# A minibinder against an IPExxxVDY family protein

The target is an IPExxxVDY family protein from Hymenobacteraceae, possibly a single domain of it. The site combines its extended N-terminal segment, its C-terminal end, and neighboring strands and loops.

Target sequence: MRTHRLNIEYDYSFDLYGLVTSVKDYKLAWVLNRLLDLRLTKQKDLCYDLFGKDRLLISNFQYITEYSEVRLFRNRALGSPTLRKPFLLPDIKEYDYVLQITGAMQQLHPQELTKKLLRVPLVQYVKKFDPLTLKFKENLIF

Starting minibinder, 71 residues: DLLAFYRGLSFQQKKMLRQILEAMIEADEMERNGEEGTPEYKELVRQIAAYTVKFIVHVIKMRRIMSGSDQ

The two are predicted to dock like this:
């Protein structure tokens, strides 16, 4: 007896890293580009509509090829002192930036990637997260 | 034109579209095999319809999010 089922759930198999650093997003992107041989470029702010006409504006960089998607997000939203949860990922609000890696670049071993990131004196802390443990993981589905 | 549309989809969106197309191919094979009356076929068709709607809604949502604050 044969059955076919569409997988209706989003694919969360991407790699996800939180970064703690005091540097500005353009400097971090420049460092990441040199360290990982990327071409991260600044994009239009992501605009998530919230209840009551509020909006969550997220600064982001991306480098997209046929084989990989790499996205760097500032976790704290722009210009939103009155929002209750002014973060892309409130679950990890302690992290200043979120780095998402999908595709061929995931072949980099997490320990090696973490080591490379921590060698940058400007990066104070790095942690890899399982996206499935985050309540707001759907914000990372593009 | 159609190729340009596909190339503009994210990895998630391409995966969703591929799953829909694969399911549609399976439904066509079941039709050719005379299985249209089976519960398995009816469920597959319902799933294709539901997931196609989910895909379309997702694509529209992402276009709005990525276009920024422009109205």
């Amino acid at each position: 007896m044969r059955t076919h089922r569409l997988n209706i759930e989003y694919d969360y198999s991407f790699d996800l890293y939180g970064l703690v650093t005091s540097v500005k997003d353009y400097k971090l992107a420049w460092v990441l580009n040199r360290l990982l041989d990327l071409r991260l470029t600044k994009q239009k702010d992501l605009c998530y509509d919230l209840f009551g006409k509020d909006r969550l504006l997220i600064s982001n960089f991306q480098y997209i090829t046929e084989y990989s998607e790499v996205r760097l997000f500032r976790n704290r939203a722009l210009g939103s002192p009155t929002l209750r949860k002014p973060f892309l990922l409130p679950d990890i609000k302690e992290y200043d930036y979120v780095l998402q890696i999908t595709g061929a670049m995931q072949q980099l071993h997490p320990q090696e990637l973490t080591k490379k990131l921590l060698r940058v004196p400007l990066v104070q802390y790095v942690k890899k997260f399982d996206p499935l443990t985050l309540k707001f993981k759907e914000n990372l589905i593009f | 034109d159609l190729l340009a549309f596909y190339r503009g989809l994210s990895f998630q969106q391409k995966k969703m579209l591929r799953q829909i197309l694969e399911a549609m191919i399976e439904a066509d094979e079941m039709e050719r095999n005379g299985e249209e009356g089976t519960p398995e076929y009816k469920e597959l068709v319902r799933q294709i319809a539901a997931y196609t709607v989910k895909f379309i809604v997702h694509v529209i949502k992402m276009r709005r999010i990525m276009s920024g604050s422009d109205q």

Every statement about binding here comes from computation, as does every structure, and nothing is measured. Each mutant is made from the template, the best design so far, and its mutations carry forward only if it becomes the new template.

## Helix 2 and the binder's loops

What does D28A, in helix 2, do?

Prediction: Predicted binding is essentially unchanged. Neither aspartate nor alanine keeps in contact with the target, which probably explains why removing the charge matters little.

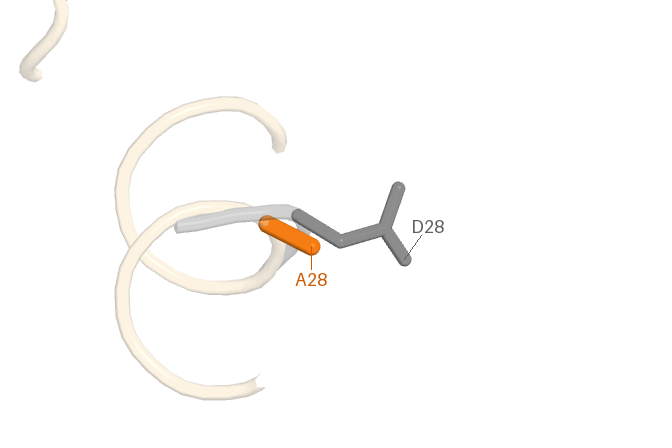
D28A, with the old side chain gray and the new one orange; target residues, blue in close-ups, are too distant to appear here. Here and below, any dashes link polar atoms that lie close in one sampled model; the text counts only contacts that most of the models share.

How does the loop pair S10V+G68Y fare?

Prediction: This mutant is predicted to bind far worse and cannot be placed reliably on the target. Binder S10 hydrogen-bonds to the backbone of target F142, which valine's side chain cannot do. Binder G68 only grazes target D45 and C47, where tyrosine might not fit. Either mutation could be responsible.

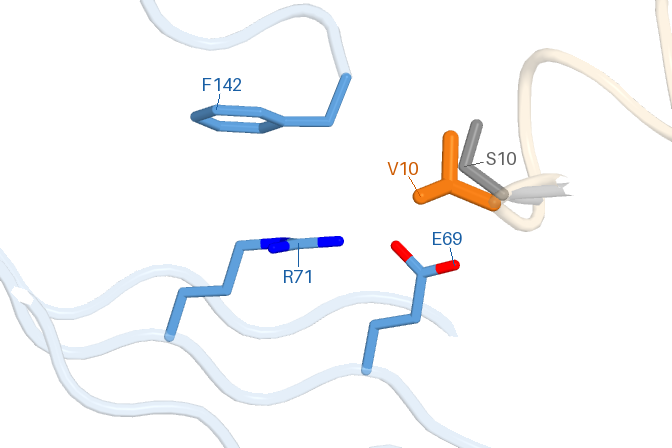
S10V, laid onto the template's pose, with target E69, R71 and F142.

What follows from F11R+D70H, in helix 2 and the tail?

Prediction: Predicted binding is reduced, and the mutant's placement is uncertain. In the template, binder F11 rests against target Y67, S68, E69 and T102, while binder D70 forms a salt bridge with target K44. Losing the ring, the negative charge or both may be the cause.

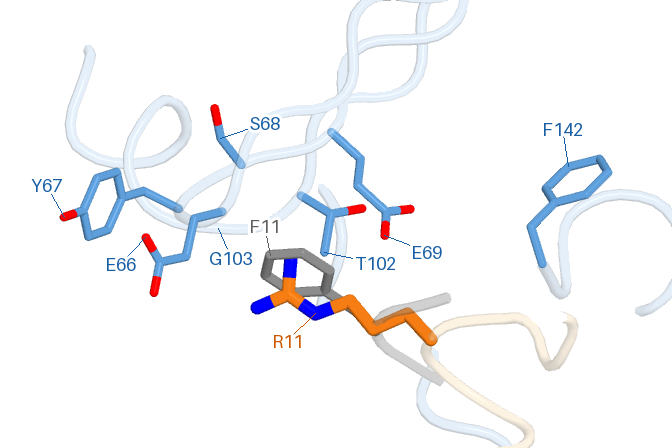
F11R, with target residues including Y67, S68, E69 and T102.

## Helix 3 and the target's two ends

Does Y51W+S69D, in helix 3 and the tail, change anything?

Prediction: The mutant is predicted to bind about as well as the template. Tryptophan still covers target L6 and I8 but loses tyrosine's hydrogen bond to the target's N7 backbone. Binder D69 gains a salt bridge with target R55. These effects may cancel, or both may be small.

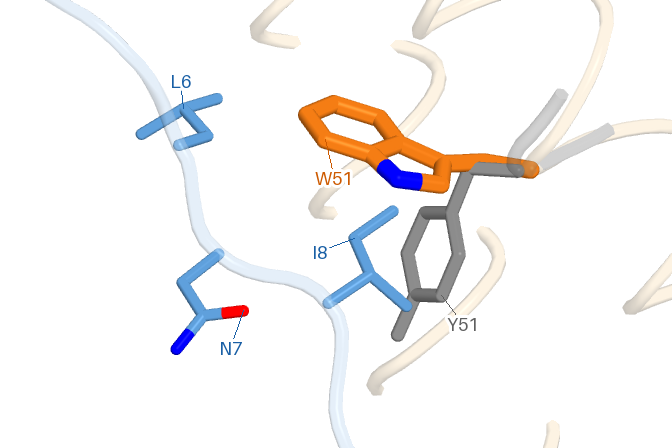
Y51W beside target L6, N7 and I8.

What happens with L44F, in helix 3?

Prediction: It is a better predicted binder and becomes the template. Leucine hardly reaches target H4, whereas phenylalanine lies against both H4 and R5, and binder M30 now meets target H4 too. The larger, flat side chain plausibly fills a loosely packed edge of the interface.

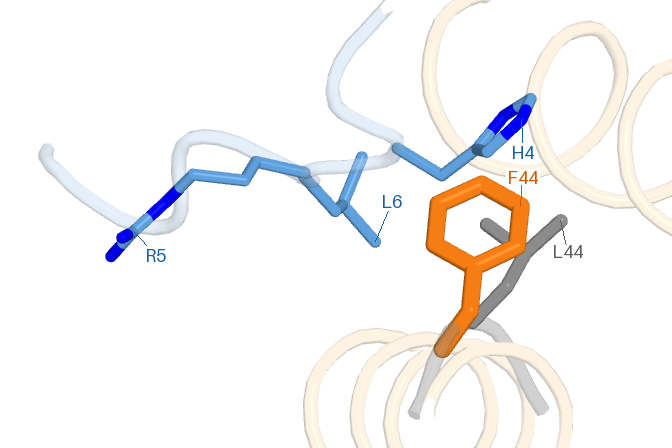
L44F beside target H4, R5 and L6.

And M62S, farther along helix 3?

Prediction: Predicted binding stays about the same. Serine gives up most of methionine's contact with target F142. That ring gains packing from binder H58 and loses it from binder S10, so the region seems able to rearrange at little cost.

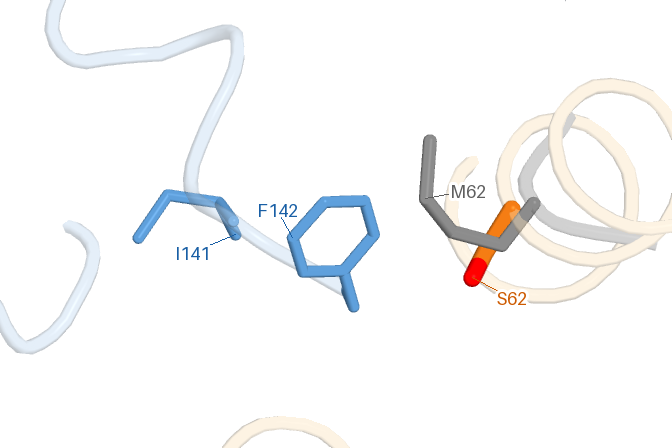
M62S with target I141 and F142.

How does Y51N compare with the template?

Prediction: Predicted binding is improved, making this the new template. Asparagine retains tyrosine's contact with target L6 and I8 and adds hydrogen bonds to their backbone. Binder M16, Q19 and I20 close in on target I8, although binder S10 loses its packing against target F142. A short amide, able both to donate and to accept hydrogen bonds, probably suits this extended backbone.

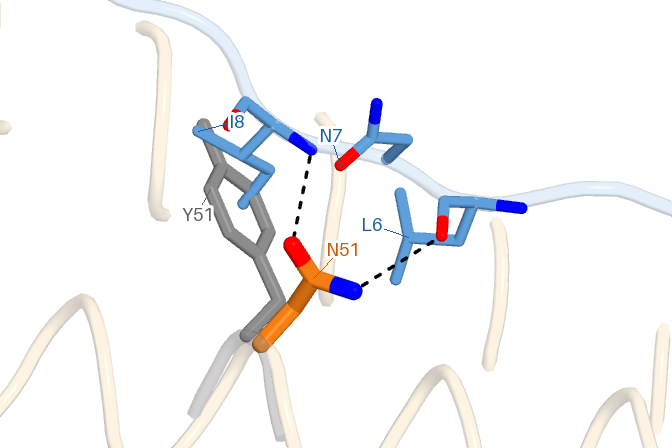
Y51N beside target L6, N7 and I8.

What is the effect of E43R+Q47D, a turn apart on helix 3?

Prediction: The mutant is predicted to bind better, and both mutations join the template. Binder D47 keeps glutamine's hydrogen bond to the target's L6 backbone, packs against that residue and forms a salt bridge with target R5. Binder E43 had no lasting contact, while R43 leans on target R5 despite their like charges. Binder M16 and I48 lose contact with target Y10 and L6, respectively. The salt bridge is a plausible source of the gain, but this pair cannot apportion the credit.

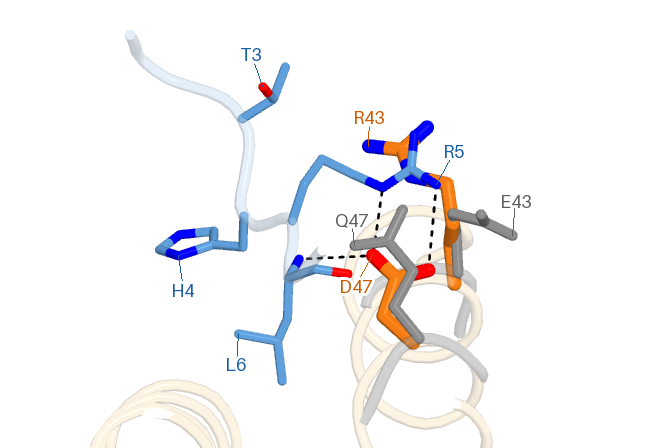
E43R+Q47D with target T3, H4, R5 and L6.

## Around the target's C-terminus

What does I65R do, late in helix 3?

Prediction: It leaves predicted binding about level. Like isoleucine, arginine contacts target L46 and Y48, and the backbone-to-backbone hydrogen bond with target C47 survives. It trades packing against target C47 for F142 and hydrogen-bonds to the target's I141 backbone, while binder K54 leaves target Y10. Arginine's long hydrocarbon stem may stand in for isoleucine.

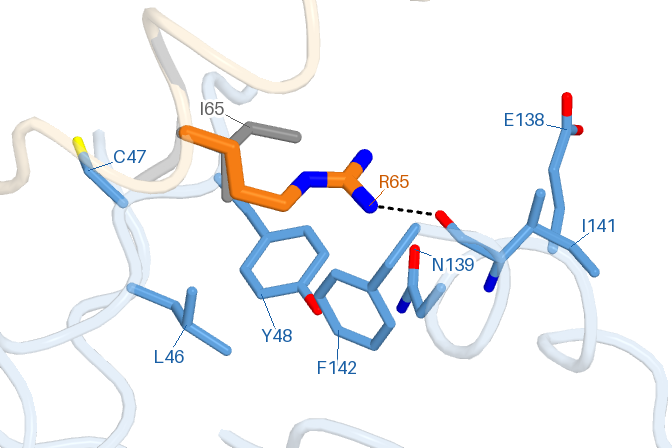
I65R with target residues including L46, C47, Y48, I141 and F142.

How does Q12N, early in helix 2, fare?

Prediction: There is little change in predicted binding. Glutamine touches target Y10, D11 and I141 and hydrogen-bonds to the D11 backbone. The shorter asparagine instead bonds to the backbone of target F142, which may compensate.

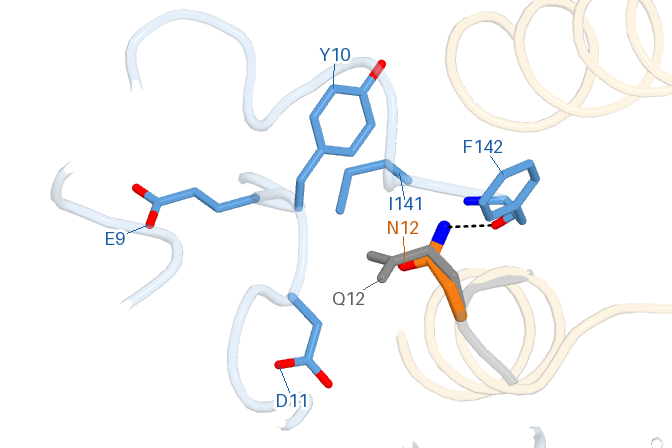
Q12N with target E9, Y10, D11, I141 and F142.

What comes of R43P+H58M, both in helix 3?

Prediction: This is a far poorer predicted binder. Proline still touches target R5 but tends to strain helices. Binder H58 contacts target I141 and hydrogen-bonds to the F142 backbone, whereas methionine turns to target Y10. Binder M16 also reaches target Y10, and binder E26 stops packing against target H4. Helix strain and the lost hydrogen bond are both candidate causes.

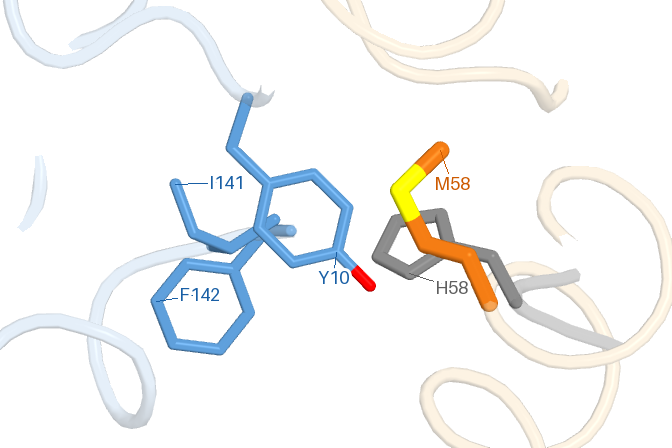
H58M with target Y10, I141 and F142.

## The edges of the interface

What does M30N, in helix 2, do?

Prediction: The mutant is predicted to bind worse. Methionine lies against target H4, but asparagine only brushes it, and binder E26 loses its packing there too. New contacts from binder M16 to target Y10 and binder F44 to target L6 apparently do not make up for uncovering the histidine.

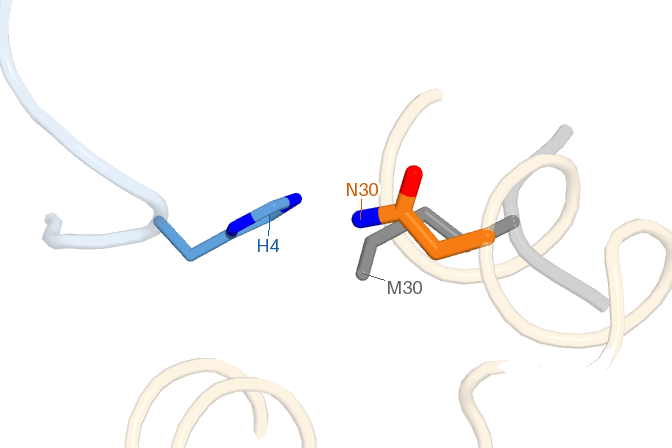
M30N beside target H4.

And M66Q, at the end of helix 3?

Prediction: Predicted binding is roughly unchanged. Methionine's packing against target F142 gives way to glancing contacts with target K44, L46, R71 and F142. Like binder M62, this methionine seems individually dispensable.

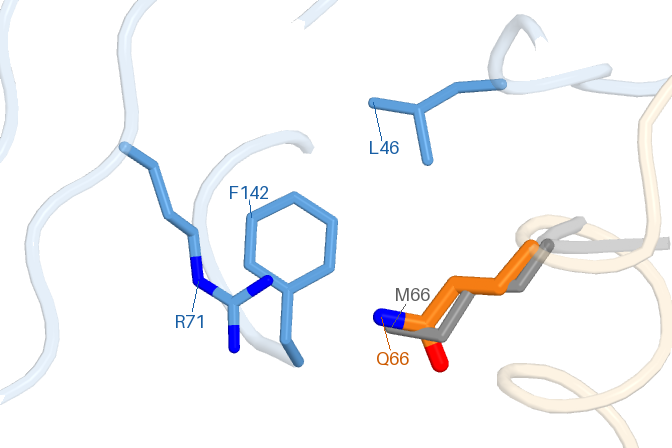
M66Q with target L46, R71 and F142.

## Along the target's N-terminal segment

How does N51L fare?

Prediction: Predicted binding is greatly reduced. Leucine still contacts target L6 and I8 but cannot make asparagine's hydrogen bonds to their backbone. Binder M16, Q19 and I20 all leave target I8, with M16 shifting to target Y10 and Q19 bonding to the target's N7 backbone. Since leucine is near asparagine in size, the polar amide appears to be what counts.

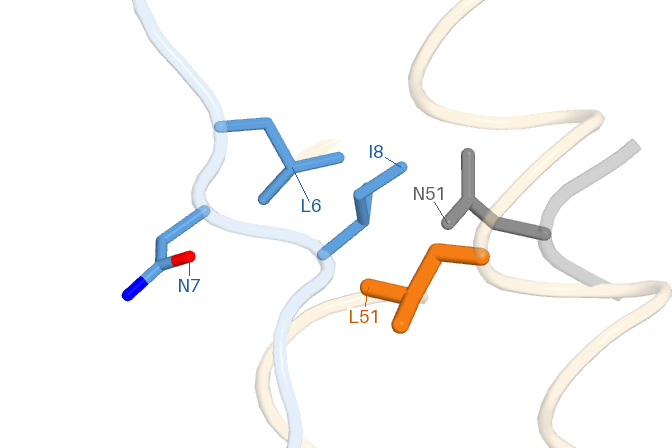
N51L beside target L6, N7 and I8.

What happens with F44V?

Prediction: It is predicted to bind much worse. Phenylalanine spans target H4 and R5, while valine makes no lasting contact. Binder M30 also loses target H4, binder Q19 loses target I8, and binder D47 loses its salt bridge with target R5. With leucine also behind phenylalanine, the ring probably supplies both reach and support for its neighbors.

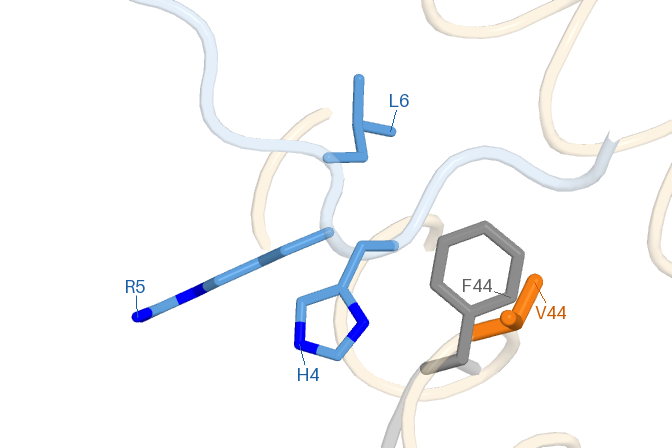
F44V beside target H4, R5 and L6.

What does N51I do?

Prediction: This mutant is a much poorer predicted binder. Of asparagine's interactions, isoleucine retains only packing against target I8. Binder M16 and I20 leave that residue, and binder F44 leaves target R5. As with leucine, hydrophobic contact seems no substitute for hydrogen bonds to the backbone.

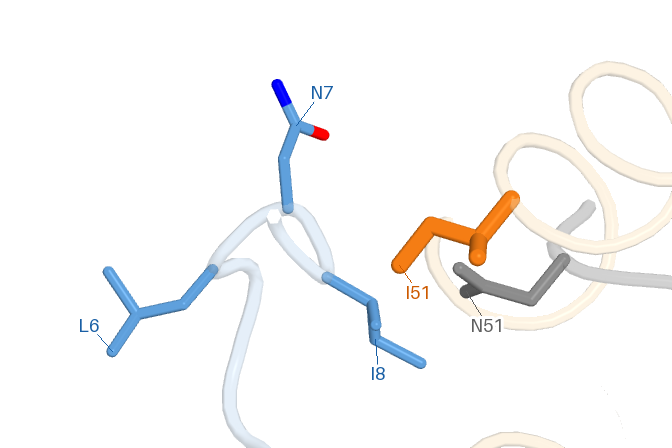
N51I beside target L6, N7 and I8.

## Across both ends of the target

What results from combining Q12N+I65R?

Prediction: Predicted binding is about the same, as with each mutation alone. Binder N12 again exchanges glutamine's contacts for a bond to the target's F142 backbone. Binder R65 preserves packing against target L46 and Y48 and the backbone bond to C47, adding bonds to the backbone of target N139 and I141. Binder K54 loses target Y10. The exchanges appear to balance.

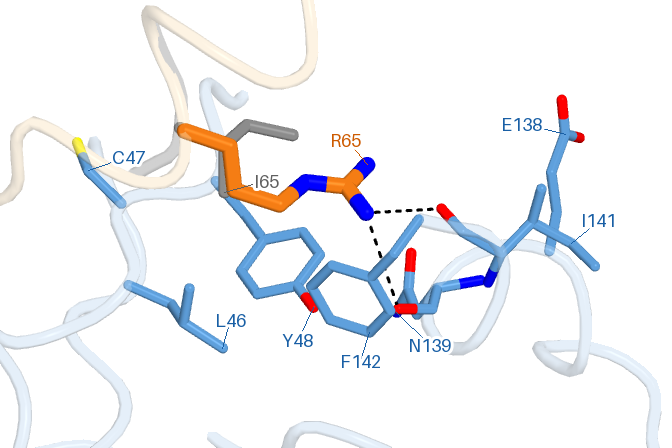
I65R with target residues including L46, C47, Y48, N139 and I141.

How does Q12I+N51D compare with the template?

Prediction: Predicted binding falls sharply, and no dependable bound arrangement emerges. Isoleucine cannot reproduce binder Q12's hydrogen bond to the target's D11 backbone. Aspartate lacks binder N51's side-chain donor and would put a charge beside target L6 and I8. Either change could explain the drop.

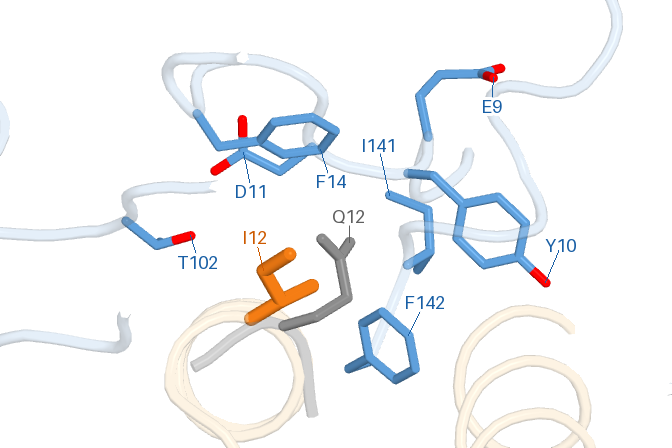
Q12I with target residues including Y10, D11, I141 and F142.

What is the effect of D47M?

Prediction: The mutant is predicted to bind far worse. Methionine touches target R5 but loses aspartate's salt bridge to it and the hydrogen bond to the target's L6 backbone. Binder R43 and K54 also lose packing, while binder M16 and I48 gain some. This single mutation suggests that polar interactions at binder position 47 matter greatly.

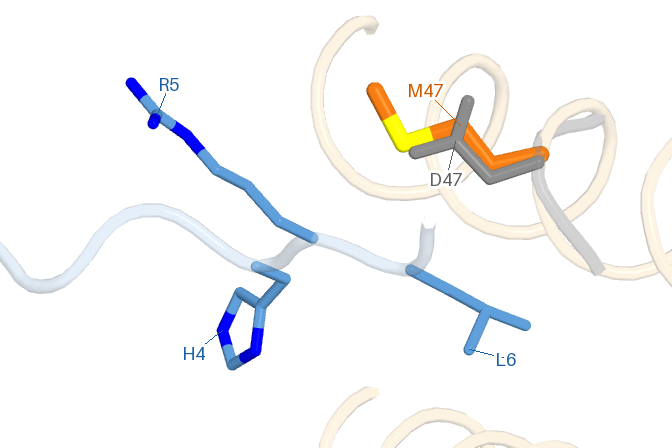
D47M beside target H4, R5 and L6.

## The whole interface

The best design carries E43R+L44F+Q47D+Y51N. It is predicted to bind far better than the starting design, and its interface is modelled with confidence.

Final sequence: DLLAFYRGLSFQQKKMLRQILEAMIEADEMERNGEEGTPEYKRFVRDIAANTVKFIVHVIKMRRIMSGSDQ

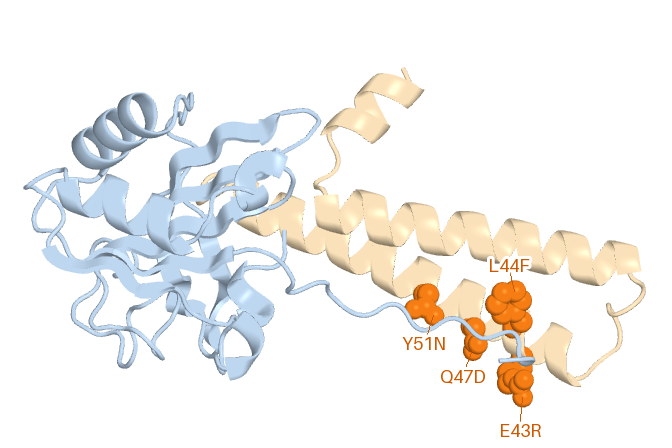
The final complex, with the target pale blue, the binder pale orange and the side chains that differ from the start as orange spheres.

The predictions favor a binder that grips the target's H4 to I8 stretch by both side chains and backbone. On the binder, that means an aromatic ring at 44 and a long nonpolar side chain such as methionine at 30, together covering target H4. It also means aspartate at 47, pairing with target R5 and the L6 backbone, and asparagine at 51, bonding to the backbone of target L6 and I8. Binder R43 is retained, but its own contribution is unresolved.

The predictions argue against valine at binder position 44, asparagine at 30, methionine at 47, and leucine or isoleucine at 51. Keeping binder S10, F11, H58, G68 and D70, and avoiding proline in helix 3, is prudent, although that evidence comes only from paired mutations. Binder positions 12, 28, 62, 65 and 66 accept the single substitutions tried with little change in predicted binding.